# Mutating a nanobody against bone morphogenetic protein 1

The target is the peptidase M12A domain of mouse bone morphogenetic protein 1.

Target sequence: AATSRPERVWPDGVIPFVIGGNFTGSQRAVFRQAMRHWEKHTCVTFLERTDEDSYIVFTYRPCGCCSYVGRRGGGPQAISIGKNCDKFGIVVHELGHVIGFWHEHTRPDRDRHVSIVRENIQPGQEYNFLKMEVQEVESLGETYDFDSIMHYARNTFSRGIFLDTIVPKYEVNGVKPSIGQRTRLSKGDIAQARKLYKCP

Starting nanobody, numbered sequentially along the chain: EVQLVESGGGLVQPGGSLTLSCAASGFTLKDFLLAWYRQAPGKKRELVAYIYASGTAEYMKSVKGRFTISRDNAKNSVYLQMNSLRAEDTAVYYCAAIDRDMPLPYWGQGTLVTVSS

Predicted starting complex, target first:
Amino acid sequence: AATSRPERVWPDGVIPFVIGGNFTGSQRAVFRQAMRHWEKHTCVTFLERTDEDSYIVFTYRPCGCCSYVGRRGGGPQAISIGKNCDKFGIVVHELGHVIGFWHEHTRPDRDRHVSIVRENIQPGQEYNFLKMEVQEVESLGETYDFDSIMHYARNTFSRGIFLDTIVPKYEVNGVKPSIGQRTRLSKGDIAQARKLYKCP
Amino acid sequence: EVQLVESGGGLVQPGGSLTLSCAASGFTLKDFLLAWYRQAPGKKRELVAYIYASGTAEYMKSVKGRFTISRDNAKNSVYLQMNSLRAEDTAVYYCAAIDRDMPLPYWGQGTLVTVSS
């Protein structure tokens, strides 16, 4: 779900970056591959920072992966990469936050597409499943995307590995959709990013 | 130092009312989604009500119509008005301030509400 706040959109689609010092060469290569994946499919460009005031910093944190959604402005902002979230598809997901996307299951219209199984959510983690308000997101005319790199998996924050927290409500092309893929950008992800940044 | 501090808990008879308050210090609540949770003895912590920065409030089924969440940005506080209290409302009540750009919400330490005759 794209941010509705124009100040969170990176000017001209250019995102200056720095890779912090606490990463291996293999990890640095994964970060560059993830940035190239976004560049291949959109007009967003990642540029090695020189003197720009606003930029992202790939930062090691033990708490897992998290990122400010869109451009913070007025200084550096972390894209936090932990030990277990340095895989290509997860970095592509985190760059999606940097570009300006919220999780897909938090869309204001999500209740028409998925059911949240509240009793299966780990105690204290329910806030991750709250919807965003209509004025916080811009759909850009794109429908709910089960295949989005920004969508949670069926058991994300579940209290048991066989207990679903999110269940799709209907079949697409005769098949219940899979959710939570972290392989590549979906068609919907690409379309939303191109619209958000007004790509030619 | 960042803190959320709940107050207003206590002993009340069934059918009674209480107002819980939660005040923030060290940060400003105005752009946060604010929530009340509760944890009854021997049970899991559960969401009760939440209020968006816009002022739009939402309630879990068990409390809808009886509880009202509100915010006062000038006082850097969130409130829970609890009416028509029942024994099953007995719990430690926690406030939370949620910013989706942050990895974890801020949590208070809790205030005990006991509904008993």
């Amino acid at each position: 779900a794209a941010t509705s706040r124009p100040e969170r959109v990176w000017p001209d689609g250019v995102i200056p970056f720095v890779i912090g010092g606490n990463f291996t060469g293999s990890q640095r290569a994964v970060f560059r591959q993830a940035m190239r994946h976004w560049e291949k499919h959109t007009c967003v460009t990642f540029l090695e920072r020189t003197d720009e005031d606003s930029y992202i910093v790939f930062t090691y944190r033990p708490c897992g992966c998290c990122s400010y959604v869109g451009r913070r402005g007025g200084g550096p902002q972390a894209i936090s990469i932990g030990k277990n979230c340095d895989k290509f598809g997860i970095v592509v997901h985190e760059l999606g936050h940097v570009i300006g996307f919220w999780h897909e299951h938090t869309r204001p219209d999500r209740d028409r597409h998925v059911s949240i199984v509240r009793e299966n959510i780990q105690p204290g983690q329910e806030y991750n499943f709250l919807k965003m308000e209509v004025q916080e997101v811009e759909s850009l005319g794109e429908t709910y995307d089960f295949d989005s790199i920004m969508h949670y998996a069926r058991n994300t924050f579940s209290r048991g590995i066989f207990l679903d927290t999110i269940v799709p409500k209907y079949e697409v092309n005769g098949v219940k959709p899979s959710i939570g893929q972290r392989t590549r950008l979906s068609k919907g992800d690409i379309a939303q990013a191109r619209k958000l940044y007004k790509c030619p | 130092e960042v803190q959320l501090v709940e107050s207003g808990g206590g002993l009340v008879q069934p059918g009674g009312s209480l107002t819980l308050s939660c005040a923030a210090s060290g940060f400003t609540l105005k752009d946060f989604l604010l929530a009340w949770y509760r944890q009854a003895p021997g049970k899991k912590r559960e969401l009760v009500a939440y209020i968006y920065a816009s002022g739009t409030a939402e309630y879990m089924k068990s409390v809808k119509g009886r509880f009202t969440i509100s915010r006062d940005n000038a006082k850097n506080s969130v409130y829970l008005q609890m009416n028509s209290l029942r024994a099953e409302d007995t719990a430690v009540y926690y406030c939370a301030a949620i910013d989706r750009d942050m990895p974890l919400p801020y949590w208070g330490q809790g205030t005990l509400v006991t509904v008993s005759s």

All structures and binding outcomes here are computed predictions, not measurements.

## Mutant 1: M102→I

Binder M102, in CDR3, has no stable target contact. Is the M102→I mutant predicted to bind more tightly or more loosely than the parent sequence?

Result: More loosely. Isoleucine finds no stable partner either. Binder D101 gains contact with target W102 and binder Y37 loses target E126, but neither shift clearly explains the decline.

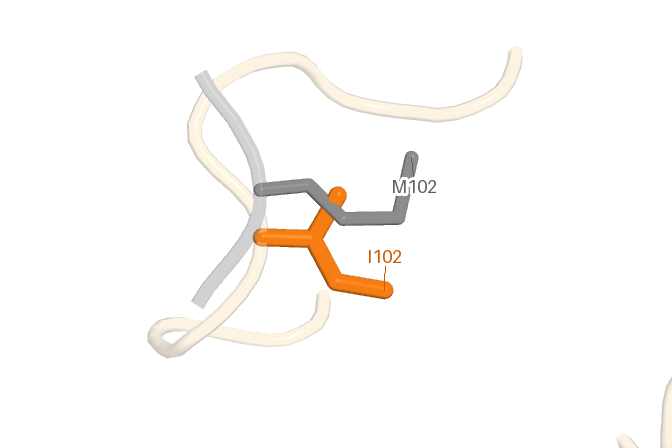
M102→I, with the old side chain gray and the new one orange; target residues, blue in other close-ups, are too distant to appear. Dashes in these pictures mark polar contacts in a single prediction; only those that persist from model to model count as bonds in the text.

## Mutant 2: Y52→I and P103→L

In CDR2, Y52 hydrogen-bonds to the backbone of target K131 and rests against E133. In CDR3, P103 touches target C66. Would Y52→I with P103→L likely compromise the binder's hold?

Result: Yes, severely, in the prediction. No reliable bound arrangement emerges, so neither mutation can be singled out.

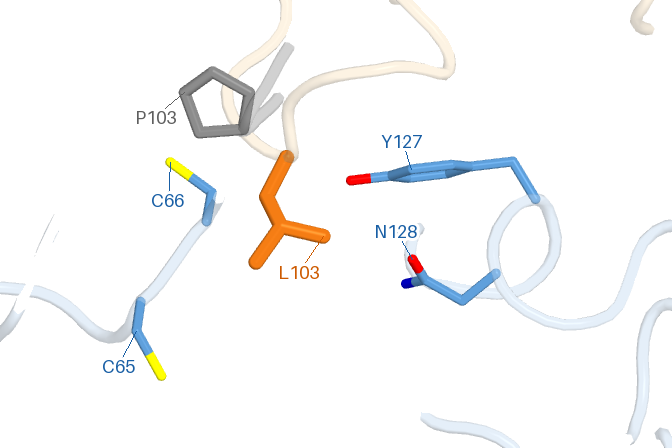
P103→L beside target C65, C66, Y127 and N128.

## Mutant 3: D101→P and P105→A

In CDR3, D101 forms a salt bridge with target R8, touches Y68 and hydrogen-bonds to the V69 backbone. Binder P105 lies against target Y127. Do D101→P and P105→A together raise, lower or preserve predicted binding?

Result: They raise it, and this mutant becomes the parent sequence. P101 nestles against target R8, Y68 and W102, with a backbone hydrogen bond to V69, while A105 keeps the contact with target Y127. A nonpolar ring may suit the partly aromatic patch better than a carboxylate, though this pair alone cannot assign credit.

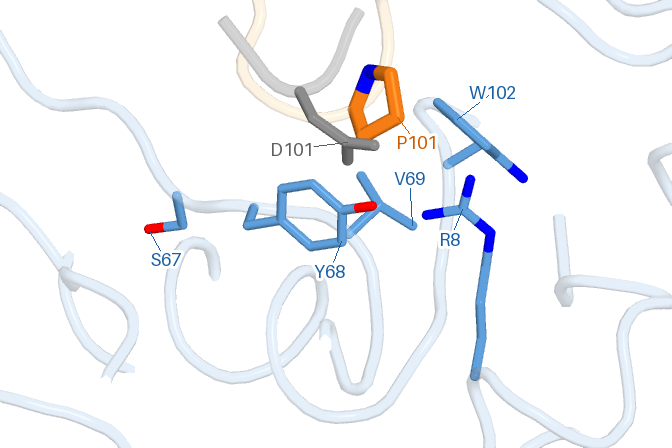
D101→P among target R8, Y68, V69 and W102.

## Mutant 4: P101→W

Binder P101 contacts target R8, Y68 and W102 and the V69 backbone. Is predicted binding worse or better with P101→W?

Result: Better, and W101 enters the parent sequence. Tryptophan keeps those contacts and adds packing against target R5 and V69. Its broad ring plausibly covers more of this arginine-rich, aromatic surface.

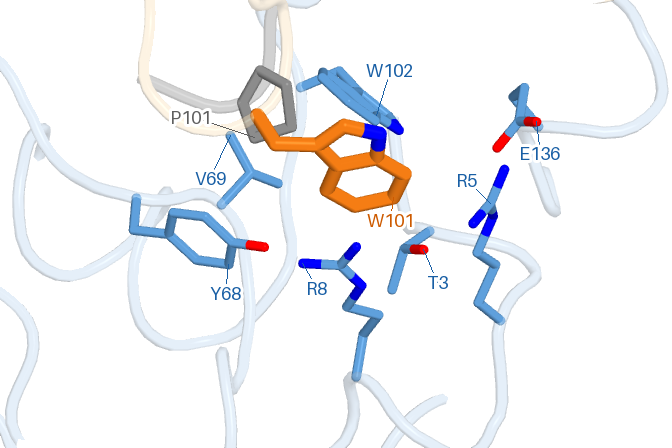
P101→W among target R5, R8, Y68, V69 and W102.

## Mutant 5: S54→N and M102→I

In CDR2, S54 hydrogen-bonds to target E133, and binder M102 now touches target Y68. If the binder carried S54→N and M102→I, would its modelled binding get stronger?

Result: No, it would weaken greatly. The binder cannot be placed with confidence, leaving no contacts to explain the loss or divide it between the mutations.

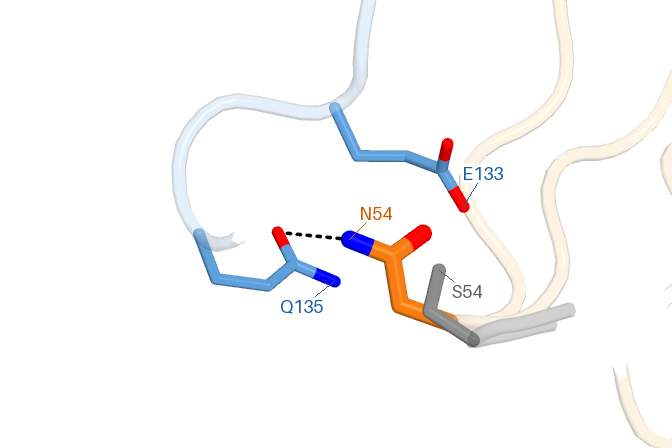
S54→N near target E133 and Q135.

## Mutant 6: R100→V and W101→N

In CDR3, R100 lies against target W102 and M132 and hydrogen-bonds to the L130 and K131 backbones. Binder W101 covers target R5, R8, Y68, V69 and W102. With R100→V and W101→N, is binding expected to be tighter or looser?

Result: Much looser. V100 retains only target W102, while N101 hydrogen-bonds to target R8 and touches Y68. The smaller side chains probably give up too much packing, and valine cannot replace arginine's hydrogen bonds, but their separate costs are unknown.

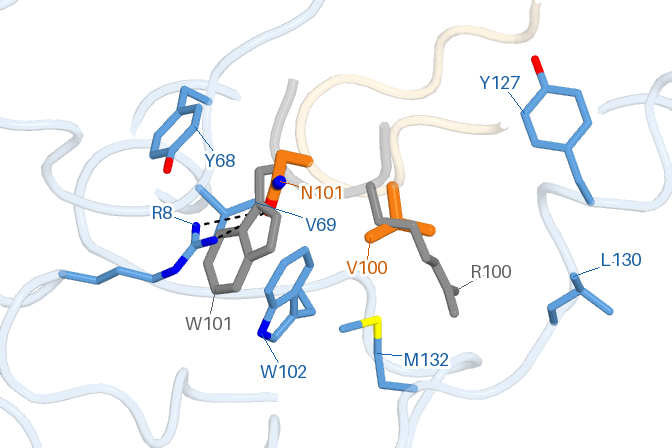
R100→V and W101→N with target R8, Y68, W102, L130 and M132.

## Mutant 7: W101→D

Binder W101 spans the target patch of R5, R8, Y68, V69 and W102. Would W101→D likely compromise the hold?

Result: Yes, the predicted hold weakens sharply. Aspartate forms a salt bridge with target R8 and keeps Y68, W102 and the V69 backbone bond, but loses the packing against R5 and V69. The charge pair apparently cannot repay the lost surface and the cost of stripping water from a carboxylate.

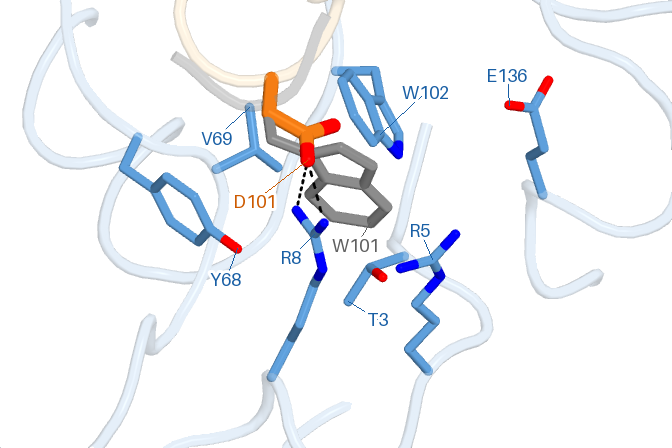
W101→D among target R5, R8, Y68, V69 and W102.

## Mutant 8: W101→P and P103→N

Binder W101 covers the patch around target R8 and Y68, whereas binder P103 only grazes target C66 and S67. Consider W101→P with P103→N. Does the pair raise, lower or preserve computed binding?

Result: It raises it, and both mutations pass into the parent sequence. N103 hydrogen-bonds to target N128 and P101 resumes its earlier contacts, although binder R100 loses target K131 and M132. This sequence differs from mutant 3 only by P103→N, yet surpasses the design that displaced it. That points to asparagine, probably because its amide turns a marginal contact into a hydrogen bond.

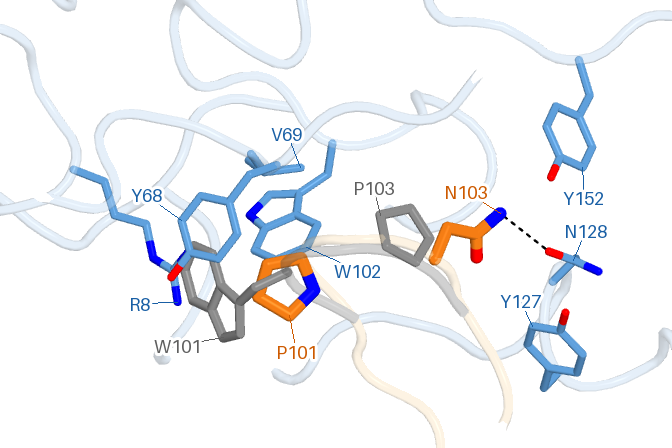
W101→P and P103→N with target R8, Y68, W102, Y127 and N128.

## Mutant 9: L104→Q

In CDR3, L104 has no lasting contact with the target. Is predicted binding worse or better with L104→Q?

Result: Neither; it is about the same, and the parent sequence keeps leucine. Glutamine is equally unengaged, which probably explains the tolerance. A new contact between binder M60 and target R118 brings no evident benefit.

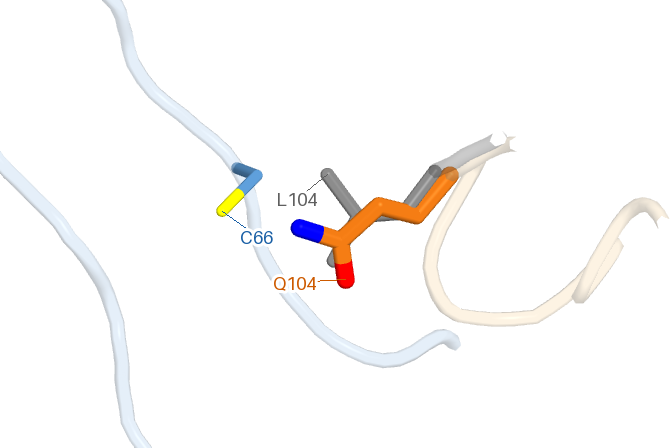
L104→Q near target C66.

## Mutant 10: Y52→K

Binder Y52 bonds to the backbone of target K131 and leans on E133. If the binder carried Y52→K, would its predicted binding get stronger?

Result: No, it would become far weaker. Lysine makes a salt bridge with target E133, but the K131 bond disappears, as does the bond from binder T56 to E133. Binder K44 and R100 also lose target P123 and W102, respectively. Tyrosine's rigid ring and hydroxyl seem to support a network that a flexible, charged chain cannot.

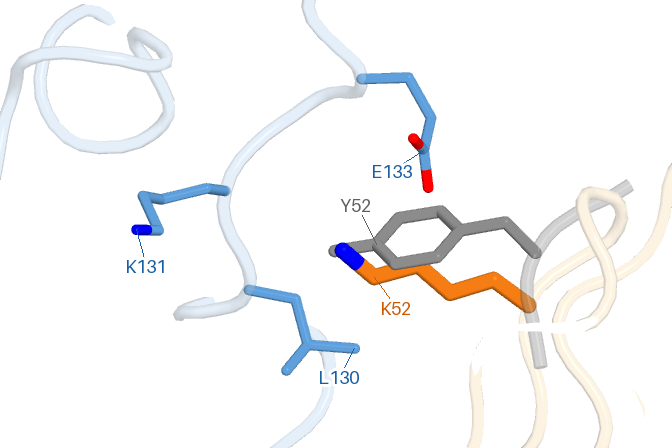
Y52→K beside target L130, K131 and E133.

## Mutant 11: M102→I and A105→P

Binder M102 touches target Y68, and binder A105 touches target Y127. With M102→I and A105→P, is the nanobody expected to bind more tightly or more loosely?

Result: Neither; it is predicted to bind about as well, and the parent sequence stands. Both new residues keep the same tyrosine partners, suggesting that they offer comparable nonpolar surface here. Binder N103 gains target Y127, while binder R100 loses target W102.

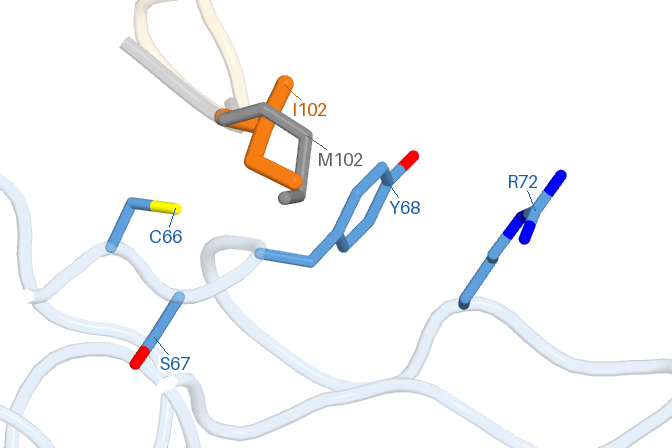
M102→I near target C66, S67, Y68 and R72.

## Mutant 12: P101→D

Binder P101 sits against target R8, Y68 and W102 and bonds to the V69 backbone. Would P101→D likely compromise the hold?

Result: Yes, the modelled loss is large. Aspartate reaches the same residues and forms a salt bridge with target R8, while binder L47 loses target E126. As in mutant 7, partly burying a charge beside aromatic rings probably costs more than the salt bridge returns.

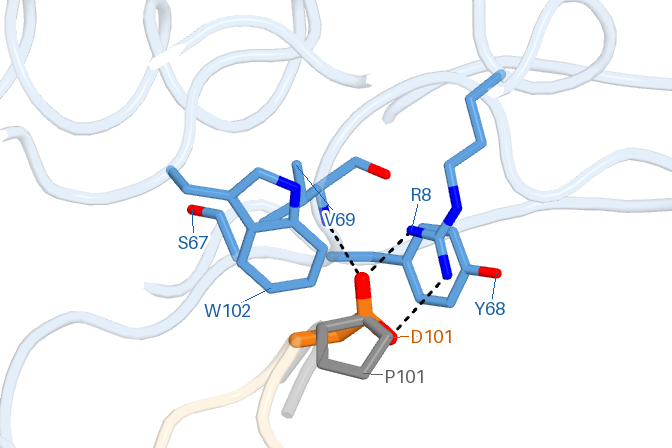
P101→D among target R8, Y68, V69 and W102.

## Mutant 13: I98→F and P101→Y

In CDR3, I98 rests on target Y127, and P101 meets target R8, Y68, V69 and W102. Do I98→F and P101→Y raise, lower or preserve predicted binding?

Result: They lower it greatly. F98 still meets target Y127, and Y101 adds packing against target V69 and a hydrogen bond to E136. Other contacts rearrange, with binder Y37, L47 and R100 losing target G124, E126 and W102, respectively. The larger rings may shift the binder's seating, although bulk alone is no explanation at 101, where tryptophan helps in mutant 4.

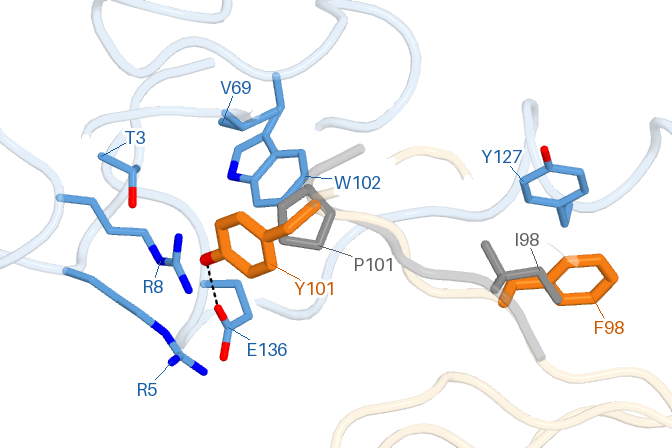
I98→F and P101→Y with target R8, V69, W102, Y127 and E136.

## Mutant 14: P101→D and M102→I

Binder P101 contacts target R8, Y68, V69 and W102, and binder M102 shares Y68. Is computed binding worse or better with P101→D and M102→I?

Result: Worse. D101 pairs with target R8 and I102 touches target S67 and Y68, but binder positions 100 and 101 both lose target W102. Aspartate is the likelier cause, given mutant 12; the contacts do not clearly explain why this decline is milder.

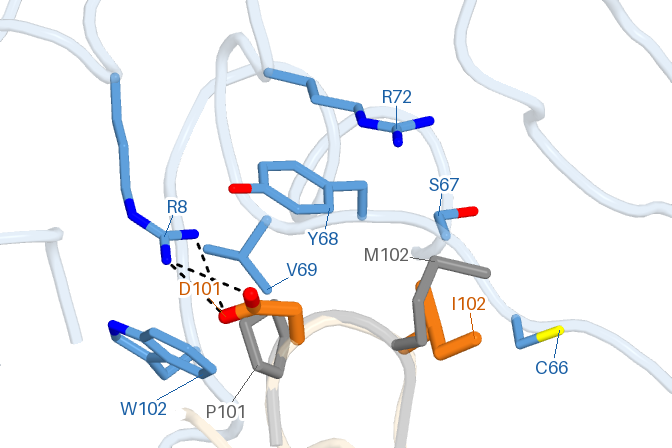
P101→D and M102→I with target R8, S67, Y68, V69 and W102.

## Mutant 15: P101→Y and A105→I

Binder P101 lies against target R8, Y68 and W102, and binder A105 against target Y127. Would P101→Y with A105→I strengthen predicted binding?

Result: No, it would weaken markedly. Y101 adds hydrogen bonds to target R5 and E136, and I105 keeps target Y127. However, the binder's framework residues Y37 and L47 both lose target E126, and Y37 also loses G124. Local gains may come at the framework's expense, but tyrosine is never tested alone at 101, so its share is uncertain.

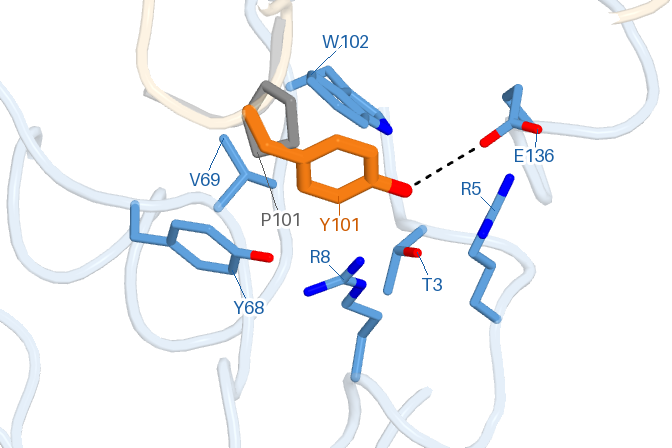
P101→Y among target R5, R8, Y68, W102 and E136.

## What the target wants from a binder

The best design is mutant 8, which carries D101→P, P103→N and P105→A. It has a confidently modelled interface and is predicted to bind far better than the starting nanobody.

Final sequence: EVQLVESGGGLVQPGGSLTLSCAASGFTLKDFLLAWYRQAPGKKRELVAYIYASGTAEYMKSVKGRFTISRDNAKNSVYLQMNSLRAEDTAVYYCAAIDRPMNLAYWGQGTLVTVSS

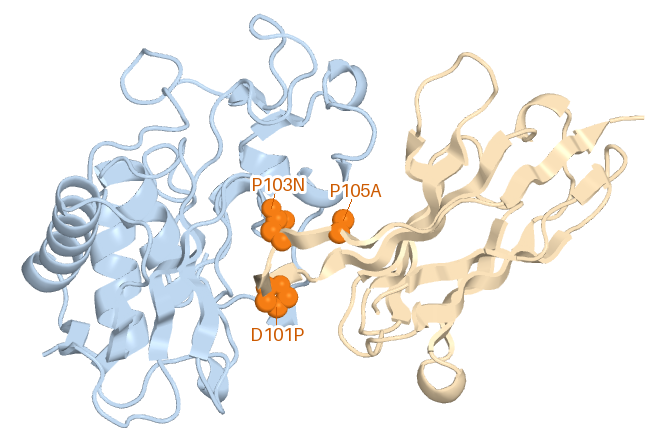
The final complex, with the target pale blue, the binder pale orange and the side chains that differ from the start as orange spheres.

In CDR3, the predictions favor proline or tryptophan at 101, facing target R8, Y68 and W102, and asparagine at 103, bonding to target N128. Tryptophan beats proline in the one direct comparison, but is untested alongside N103. Position 104 tolerates glutamine, and alanine or proline at 105 appears adequate against target Y127.

In CDR2, they favor tyrosine at 52, with the hydroxyls of S54 and T56 nearby bonding to target E133. The best design also keeps I98 against target Y127 and R100 against target W102 and L130, although positions 54, 98 and 100 are only ever mutated alongside another. Framework Y37 and L47 hold target E126, contacts that several poorer mutants disturb.

The predictions disfavor aspartate at 101 and lysine at 52, even though each makes a salt bridge, as well as both combinations containing Y101. On this target, they reward polar contacts that leave the surrounding packing largely intact.